A nanobody against a HIRAN domain-containing protein

The surface covered by the binder is a largely nonpolar patch on a HIRAN domain-containing protein from Azonexaceae. It is formed where a helix meets strands from both ends of the chain, with charged side chains along its edge. The binder is a nanobody of 118 residues. All structures and outcomes described here are computed predictions, and none has been tested in the laboratory.

Target sequence: MPELAFFILRCALAGSQYHALAEVGAEMAAGDRLELQREATNRHDPEAVAVLWRGQRIGYLPRTLNRPLAEALDEGIALHARITSLHLAATPWQRLELTVYAAL

Starting nanobody: EVQLVESGGGLVQPGGSLRLSCTASGMTSLILQMGWYRQAPGNQRELAATIFIDGSIIYADSVKGRFTISRDKNTVYLQMNSLKPEDTAVYYCHLLRLNRRQILENYWGQGTQVTVSS

Co-folded model of the target and the binder:
């Protein structure tokens, strides 16, 4: 059954070296669904949006683009993401590309 | 509802510069693009420049190299250099957003006149 979703943007996963990506990456594949979790109380970035795979934080949306997505989540716009590509042996900022969608 | 407030238009000599600004207020989440269109008398409204949510930019061929669009939060700027008489037009701020009901909304400013004349 086709899933109705509106393309928003594509970006690299940020901060993967500090989270679960190294531990769970072998189980992941392109096309896997990712969840976006607003972390409004994050002291390092009040606009932080965490990226989760099956409930485990694997990184964050990049700070350079997260503000509009954080605001959308705060207003209740339903967003999710999917893995676009994986290169687990690459440098941290090149390991995972994701695409963000709004649910229709 | 979103409201757009434009400023920075005016009369300038050929070769001169102007900087337009447009600030969005109200329900401003998930802005997919903001930009500037222009309309000269007797012509259709045409794109001058737009910046997308991911930071990518499109310019009309007629303004490339002379106009620079930038965005800071809910404000978009158009730096217009090396102005020519053919740049004379009303410049309209444009905003496309996705709302809470997942509906695309287009918003337009009231327009600001730019006149390039000796």
């Amino acid at each position: 059954m086709p899933e109705l979703a509106f393309f928003i943007l594509r970006c690299a996963l940020a901060g993967s070296q500090y989270h679960a990506l190294a531990e769970v990456g072998a189980e992941m594949a392109a096309g896997d669904r990712l969840e976006l979790q607003r972390e409004a109380t994050n002291r390092h970035d009040p606009e932080a949006v965490a990226v989760l795979w099956r409930g485990q934080r694997i990184g964050y949306l990049p700070r350079t683009l997260n503000r509009p997505l954080a605001e959308a989540l705060d207003e209740g716009i339903a967003l999710h993401a999917r893995i676009t590509s994986l290169h687990l042996a690459a440098t941290p900022w090149q390991r995972l590309e994701l695409t963000v969608y709004a649910a229709l | 509802e979103v409201q757009l407030v434009e400023s920075g238009g005016g009369l300038v000599q050929p070769g001169g510069s102007l900087r337009l600004s447009c600030t969005a207020s109200g329900m401003t989440s998930l802005i997919l693009q903001m930009g500037w269109y222009r309309q000269a008398p007797g012509n259709q409204r045409e794109l001058a420049a737009t910046i997308f949510i991911d930071g990518s930019i499109i310019y009309a061929d007629s303004v490339k190299g002379r106009f620079t669009i930038s965005r800071d939060k809910n404000t978009v700027y158009l730096q217009m250099n090396s102005l020519k008489p053919e740049d004379t037009a009303v410049y309209y701020c444009h905003l496309l957003r996705l709302n809470r009901r997942q509906i695309l909304e287009n918003y337009w400013g009231q327009g600001t006149q730019v006149t390039v004349s000796s």

Residues are numbered sequentially along each chain, without an antibody numbering scheme. At the start, the binder's CDR1 loop places Ser29 against target Glu71 and Glu75, Leu30 against Ile8, Ala72 and Ile77, and Leu32 against Phe6. In CDR2, Ile53 rests on target Leu9 and Pro68. From CDR3, Arg97 forms a salt bridge with target Glu75, Gln102 meets Ala103, and Leu104 meets Phe6. Framework Lys73 lies near the like charge of target Arg67. Each round alters the reference, meaning the best design so far, and is judged against it.

Round 1 makes the substitution Q102G in CDR3, and predicted affinity is lower. The glutamine lies against target Ala103, whereas the glycine variant cannot be placed on the target with confidence. Glycine removes the side chain and loosens the backbone, and either effect could account for the loss.

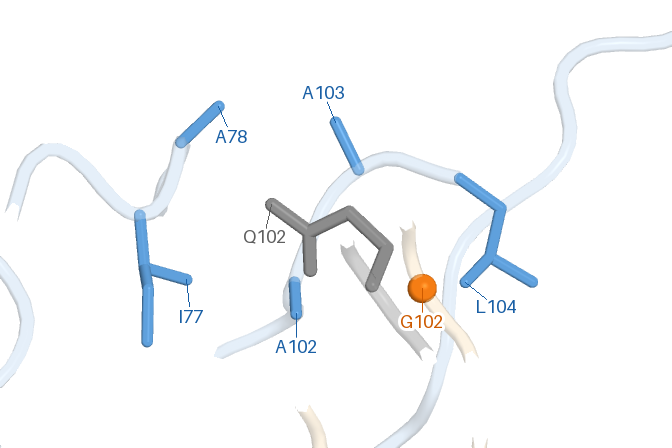
Q102G near target Ile77, Ala78 and Ala103, with the old side chain in gray, the new residue in orange and target residues in blue. These views use one predicted model apiece and draw its polar contacts as dashes; the discussion ignores those that don't recur across predictions.

Round 2 introduces S29G in CDR1, and the result is expected to be a stronger binder. Serine contacts target Glu71 and Glu75 and hydrogen bonds to the latter; glycine bonds to Glu75 through its backbone. The neighboring binder Leu30 gives up target Ile77 for Pro68 and Leu69, while binder Gln102 moves from Ala103 to Ile77. Removing the side chain seems to let CDR1 settle more closely against the helix. This design becomes the reference.

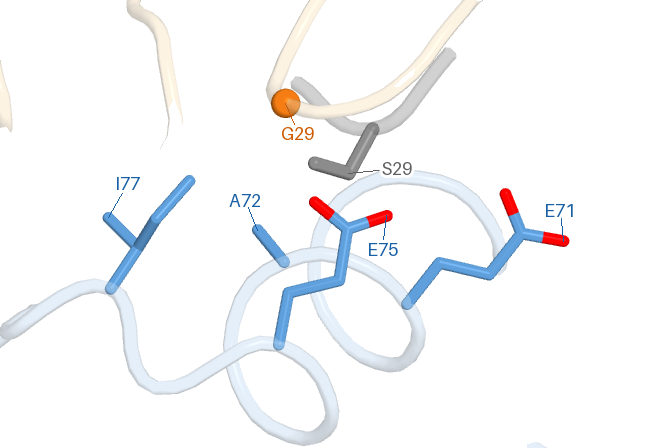
S29G beside target Glu71, Ala72, Glu75 and Ile77.

In round 3, G29K gives a much lower predicted affinity. A lysine might seem a natural partner for target Glu75, but the glycine's backbone hydrogen bond gives way to a complex with no reliable arrangement. Lack of room probably outweighs any attraction between the charges.

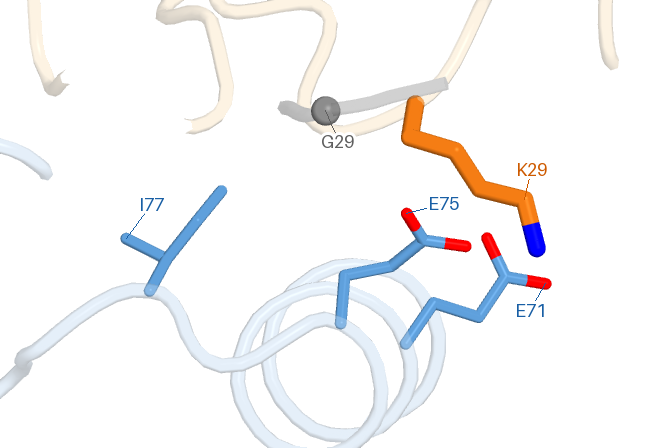
G29K with target Glu71, Glu75 and Ile77.

Round 4 combines R100Y and L104S in CDR3, and the variant is expected to bind far more weakly. In the reference, binder Arg100 lies against target Glu75 and forms a salt bridge with it, while binder Leu104 covers target Phe6. The variant has no dependable binding orientation. It loses both a charge pair and a nonpolar contact, and their shares of the damage cannot be separated.

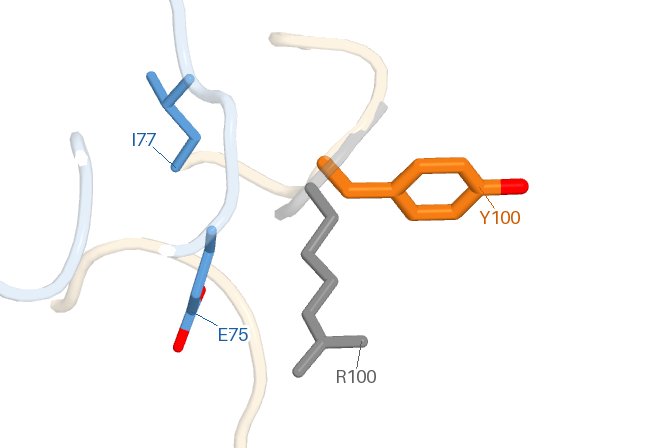
R100Y next to target Glu75 and Ile77.

D54E and L98I, paired in round 5, leave predicted affinity essentially unchanged. In CDR2, the longer glutamate reaches target Leu9, which the aspartate only grazes. In CDR3, isoleucine brushes target Phe6 and Ile8 as well as the Ile77 and Ala102 that leucine skims, but all of these contacts are faint. Both substitutions preserve the side chain's chemistry, and neither is kept.

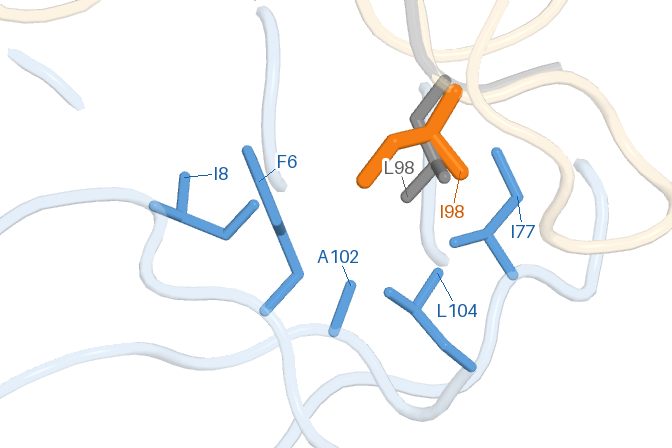
L98I among target Phe6, Ile8, Ile77, Ala102 and Leu104.

Round 6 tries G29R, which is expected to be a much weaker binder. As with lysine, the prediction no longer settles on a bound arrangement. A second long, positive side chain thus fails to profit from target Glu75, suggesting that the close backbone approach of glycine is worth more than a complementary charge.

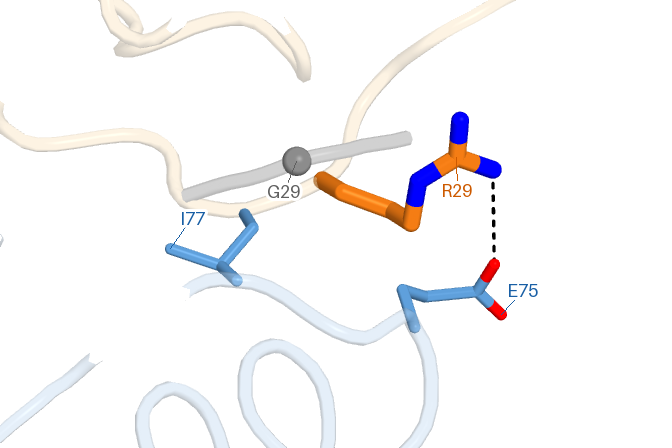
G29R with target Glu75 and Ile77.

With L104M in round 7, predicted affinity stays about the same. The binder's methionine lies on target Phe6 just as its leucine does. The two side chains are nonpolar and similar in volume, so either can plausibly cover the ring. The reference retains leucine.

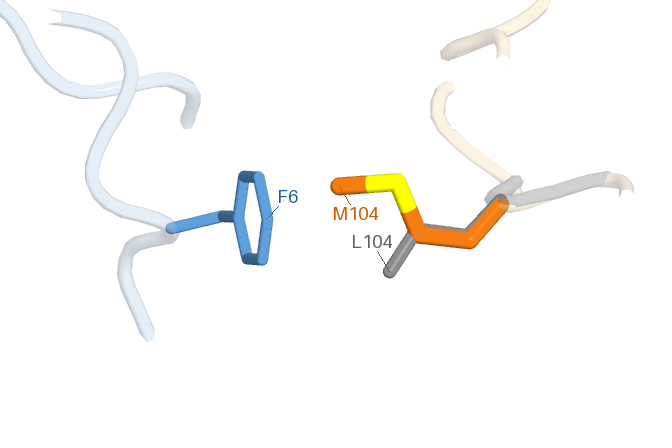
L104M against target Phe6.

Round 8 brings together I53V in CDR2 and N99T in CDR3, and predicted affinity is higher. In the current reference, Ile53 contacts target Ile8 and Leu9; valine keeps Ile8 and exchanges Leu9 for Pro68. Binder residue 99 only skims target Ile77, whether asparagine or threonine. Elsewhere, binder Asp54 takes up Leu9 and binder Leu98 closes on target Ile77 and Ala102, while the contacts of Leu30 with Ile8 and of Gln102 with Ile77 lapse. The smaller valine may let the loops seat differently, but threonine could also reshape CDR3, so the credit belongs to the pair. Both are carried forward.

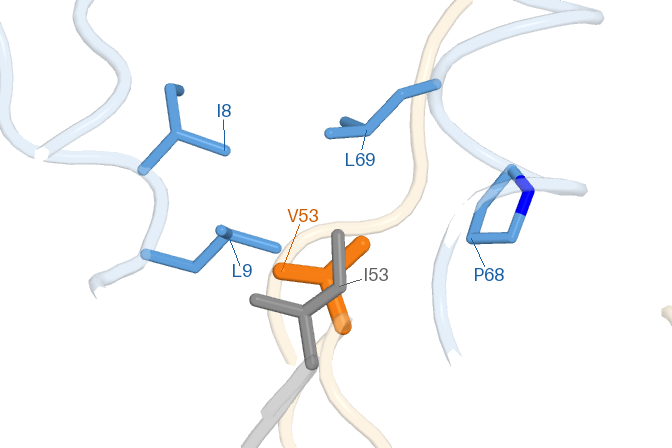
I53V among target Ile8, Leu9, Pro68 and Leu69.

The substitution in round 9 is L96F, at the base of CDR3, and it yields what is expected to be a stronger binder. Leucine scarcely reaches target Phe6, whereas phenylalanine packs against it. Binder Leu30 also regains target Ile8, although binder Leu98 eases away from Ala102. The larger ring appears to fill a gap beside an aromatic partner, and Phe96 joins the reference.

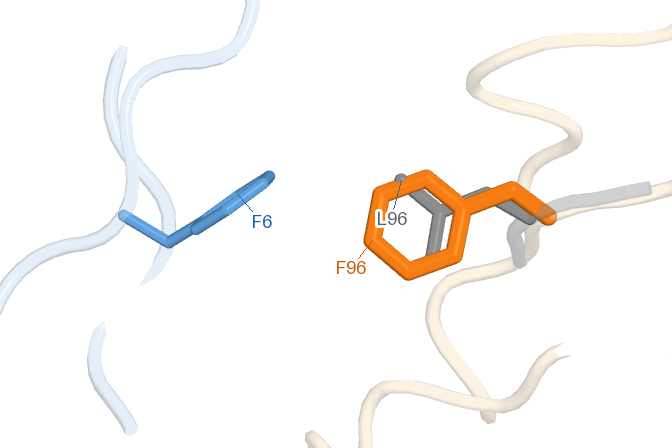
L96F beside target Phe6.

Round 10 applies L104F, and predicted affinity falls. The binder's Leu104 now contacts both Phe6 and the target's own Leu104, and phenylalanine keeps these partners. However, binder Leu30 loses target Ile8, and binder Arg100 no longer rests on Glu75. Where leucine already reaches the surface, a rigid ring may push the rest of the binder out of position.

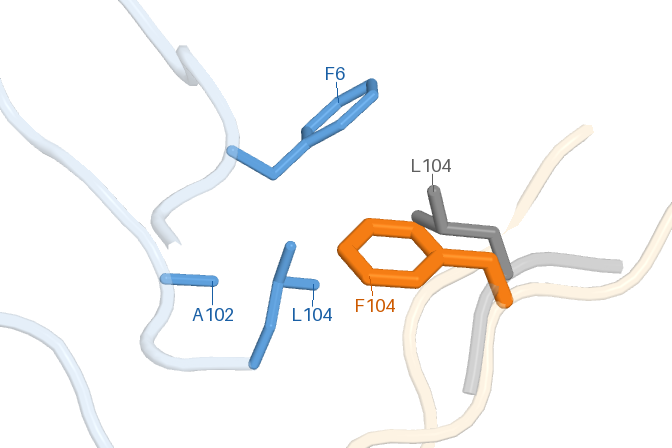
L104F with target Phe6, Ala102 and Leu104.

In round 11, L98Y and L104N together are expected to make a far weaker binder. Binder Leu98 lightly borders target Ile8, Ile77, Ala102 and Leu104, and binder Leu104 covers Phe6 and its target namesake. After the substitutions, the position of the nanobody is uncertain. Tyrosine may crowd the first site, and a polar amide may suit the second poorly, but this round cannot distinguish the two.

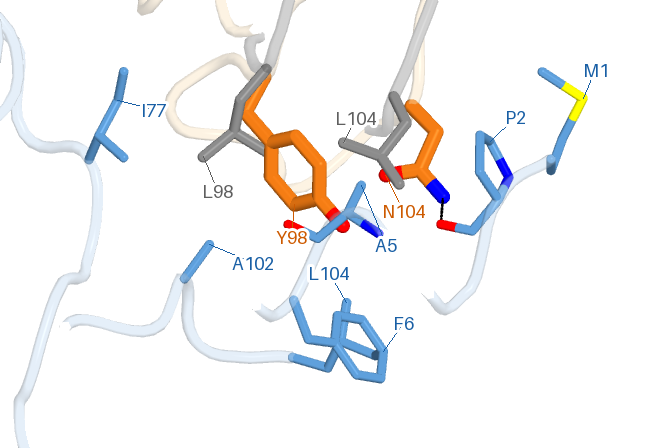
L98Y and L104N with target residues including Phe6, Ile77, Ala102 and Leu104.

Round 12 pairs G29L with R100H, and predicted affinity is much lower. Leucine presses against target Glu75 in place of the glycine's backbone hydrogen bond, while histidine only grazes Glu75 and Ile77, where arginine lies firmly on Glu75. Binder Gln102 gains target Ile77, but binder Leu30 loses Ile8 and Leu69. These losses suggest that CDR1 has been displaced.

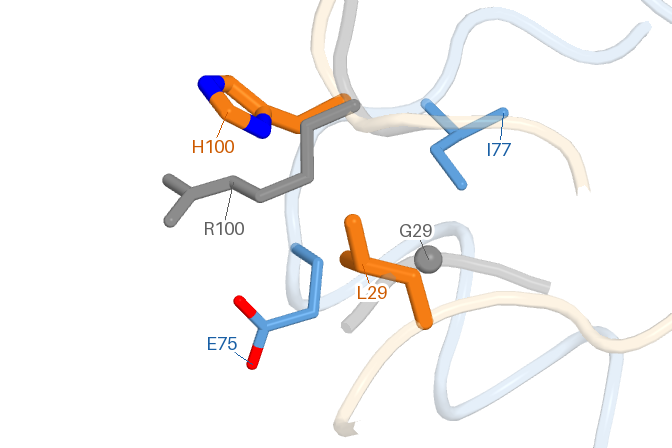
G29L and R100H near target Glu75 and Ile77.

Round 13 makes G29L alone, and this too is expected to be a much weaker binder. Leucine contacts target Glu75 and Ile77, and the backbone hydrogen bond is absent. Binder Leu30 again loses Ile8 and Leu69, and Val53 also loses Ile8. A salt bridge from binder Arg100 to Glu75 and a contact from Gln102 to Ile77 do not compensate. G29L is therefore enough to produce a large loss without R100H. With lysine and arginine also faring badly, bulk at position 29 is the likely common cause.

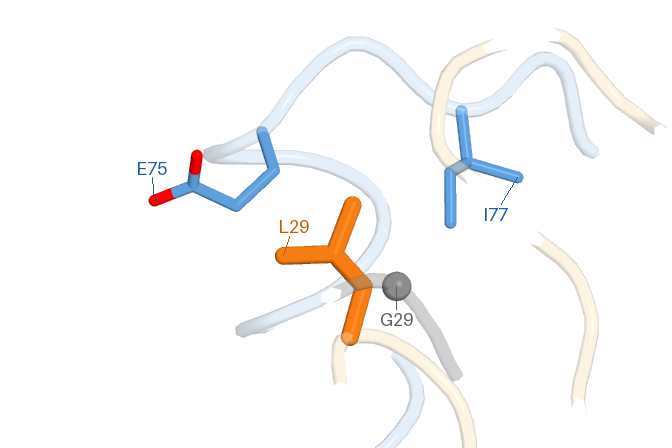
G29L against target Glu75 and Ile77.

R100I, in round 14, makes no appreciable difference to predicted affinity. Isoleucine keeps the arginine's contact with target Glu75 and adds Ile77, which binder Gln102 now also reaches. A positive charge here appears dispensable in this reference, perhaps because nonpolar packing can stand in for it. Arginine stays.

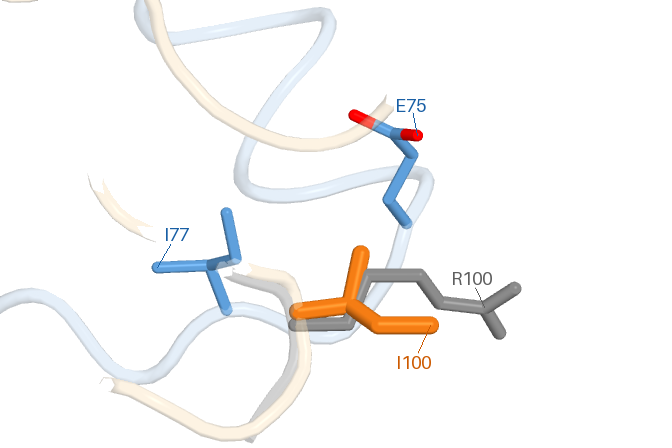
R100I with target Glu75 and Ile77.

Round 15 combines L30R and L98Y, and predicted affinity drops steeply. In the reference, binder Leu30 sits among target Ile8, Pro68, Leu69 and Ala72, while Leu98 borders the nonpolar surface around Ile77. No trustworthy complex emerges for the variant. Burying an arginine in the site of Leu30 would be costly, although tyrosine at 98, also present in round 11, may contribute.

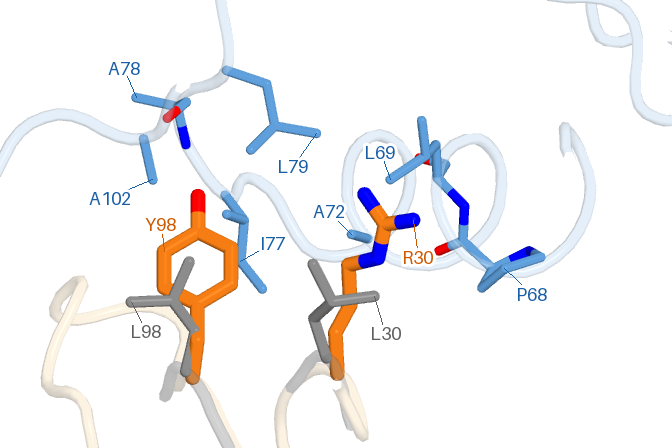
L30R and L98Y, laid onto the earlier design's pose, with target residues including Pro68, Leu69, Ala72 and Ile77.

In round 16, L30D is expected to give a far weaker binder. Once again there is no convincing placement on the target, and here a single substitution is responsible. Aspartate would have to shed water to enter the nonpolar site formed by target Ile8, Pro68, Leu69 and Ala72, with the like charge of Glu71 nearby. This supports a role for Leu30 as a hydrophobic anchor.

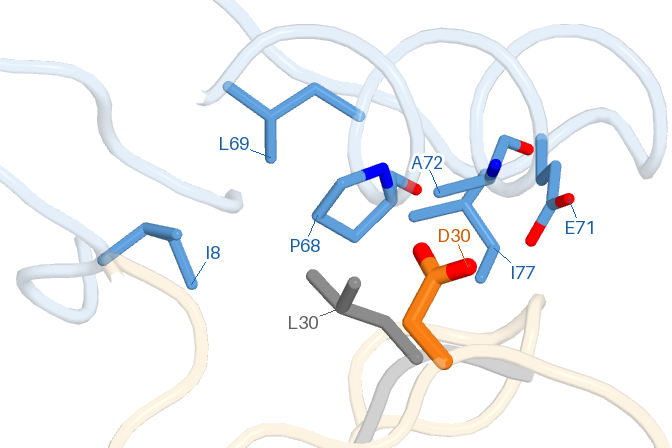
L30D, laid onto the earlier design's pose, among target Ile8, Pro68, Leu69, Glu71, Ala72 and Ile77.

Round 17 introduces R101S and L104P, for which predicted affinity is lower. Binder residue 101 has no persistent contact with the target before or after. Proline at binder position 104 still meets Phe6 but loses the target's Leu104. Binder Arg100 trades its packing on Glu75 for a salt bridge, and Gln102 gains Ile77. Proline's short reach and constrained backbone offer a plausible explanation, though an indirect effect of the serine cannot be excluded.

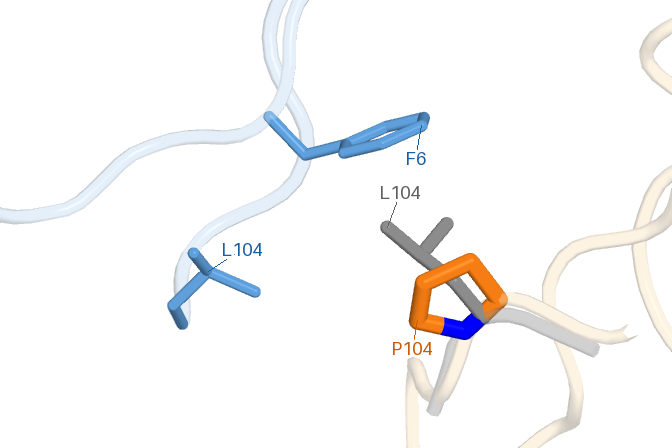
L104P with target Phe6 and Leu104.

The variant in round 18 carries Q102Y and is expected to be a weaker binder. In the current reference, Gln102 rests on target Ala78 and hydrogen bonds to the backbone of Ala78 and Ala103. The tyrosine variant preserves those bonds and spreads across target Phe6, Ile77, Ala102, Ala103 and Leu104. Binder Val53 gains Leu9 and Leu98 gains Phe6, but both Leu32 and Phe96 lose their hold on Phe6. The new contacts seem to come at the expense of more useful ones.

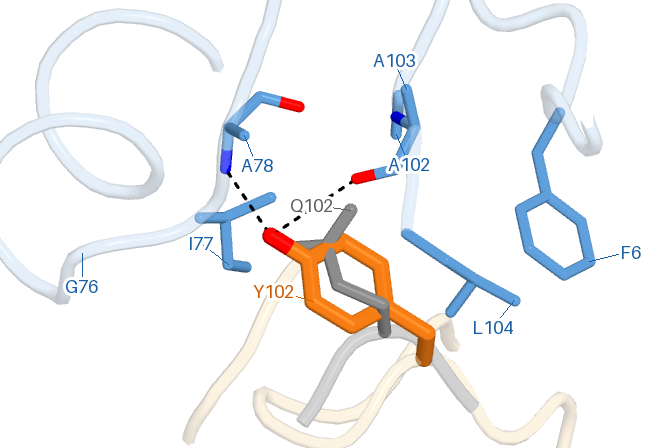
Q102Y with target residues including Phe6, Ile77, Ala78, Ala103 and Leu104.

Round 19 makes V53Y, and predicted affinity is far lower. Tyrosine keeps the valine's contacts with target Ile8 and Pro68, adds Leu9 and Leu69, and hydrogen bonds to the backbone of Leu65 and Leu69. Binder Leu98 gains target Ala102, and Asp54 loses Leu9. These contacts do not explain so large a decline, although the ring may be accommodated only with strain.

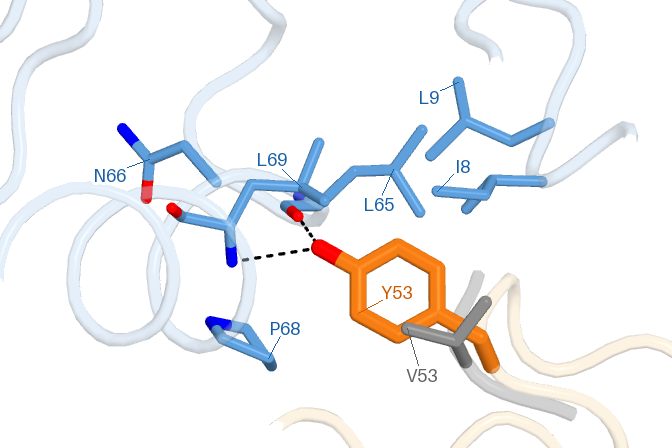
V53Y among target Ile8, Leu9, Leu65, Pro68 and Leu69.

The best design overall is the reference established in round 9, carrying S29G, I53V, L96F and N99T. It is expected to be a much stronger binder than the starting nanobody, and its interface is predicted with confidence.

Final nanobody: EVQLVESGGGLVQPGGSLRLSCTASGMTGLILQMGWYRQAPGNQRELAATIFVDGSIIYADSVKGRFTISRDKNTVYLQMNSLKPEDTAVYYCHLFRLTRRQILENYWGQGTQVTVSS

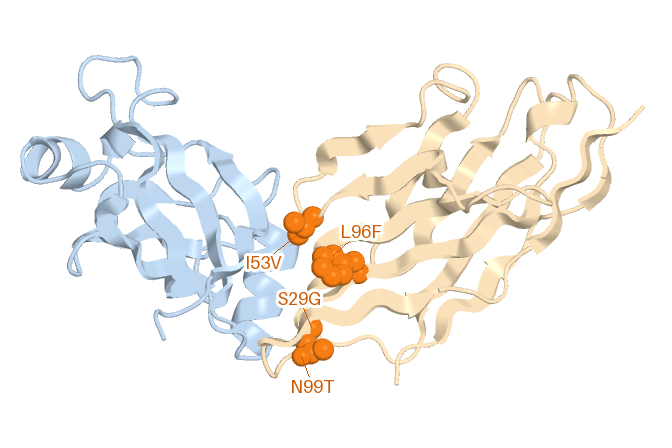
The final complex, with the target in pale blue, the binder in pale orange and the side chains that differ from the start as orange spheres.

The predictions favor a binder that fits two adjoining nonpolar areas of this target closely. The first, formed by target Ile8, Pro68, Leu69 and Ala72, takes a leucine at binder position 30. Beside it, glycine is preferred at 29, where the backbone bonds to target Glu75, and a compact nonpolar residue such as valine suits 53, with Asp54 lying against target Leu9. The second centers on target Phe6, which is covered by binder Leu32, a phenylalanine at 96, and a leucine or methionine at 104. At the edges, glutamine at binder position 102 bonds to the target backbone and fares better than glycine or tyrosine, while position 100 accepts either arginine or isoleucine.

The same predictions argue against large side chains at binder position 29, even those that complement Glu75, against charge at 30, and against aromatic rings at 53, 102 and 104. Tyrosine at 98 and polar residues or proline at 104 are also suspect, though they appear only alongside other substitutions. Added bulk is favored where it fills a gap, as at 96, and provided it leaves the existing contacts with target Phe6 and Ile8 in place.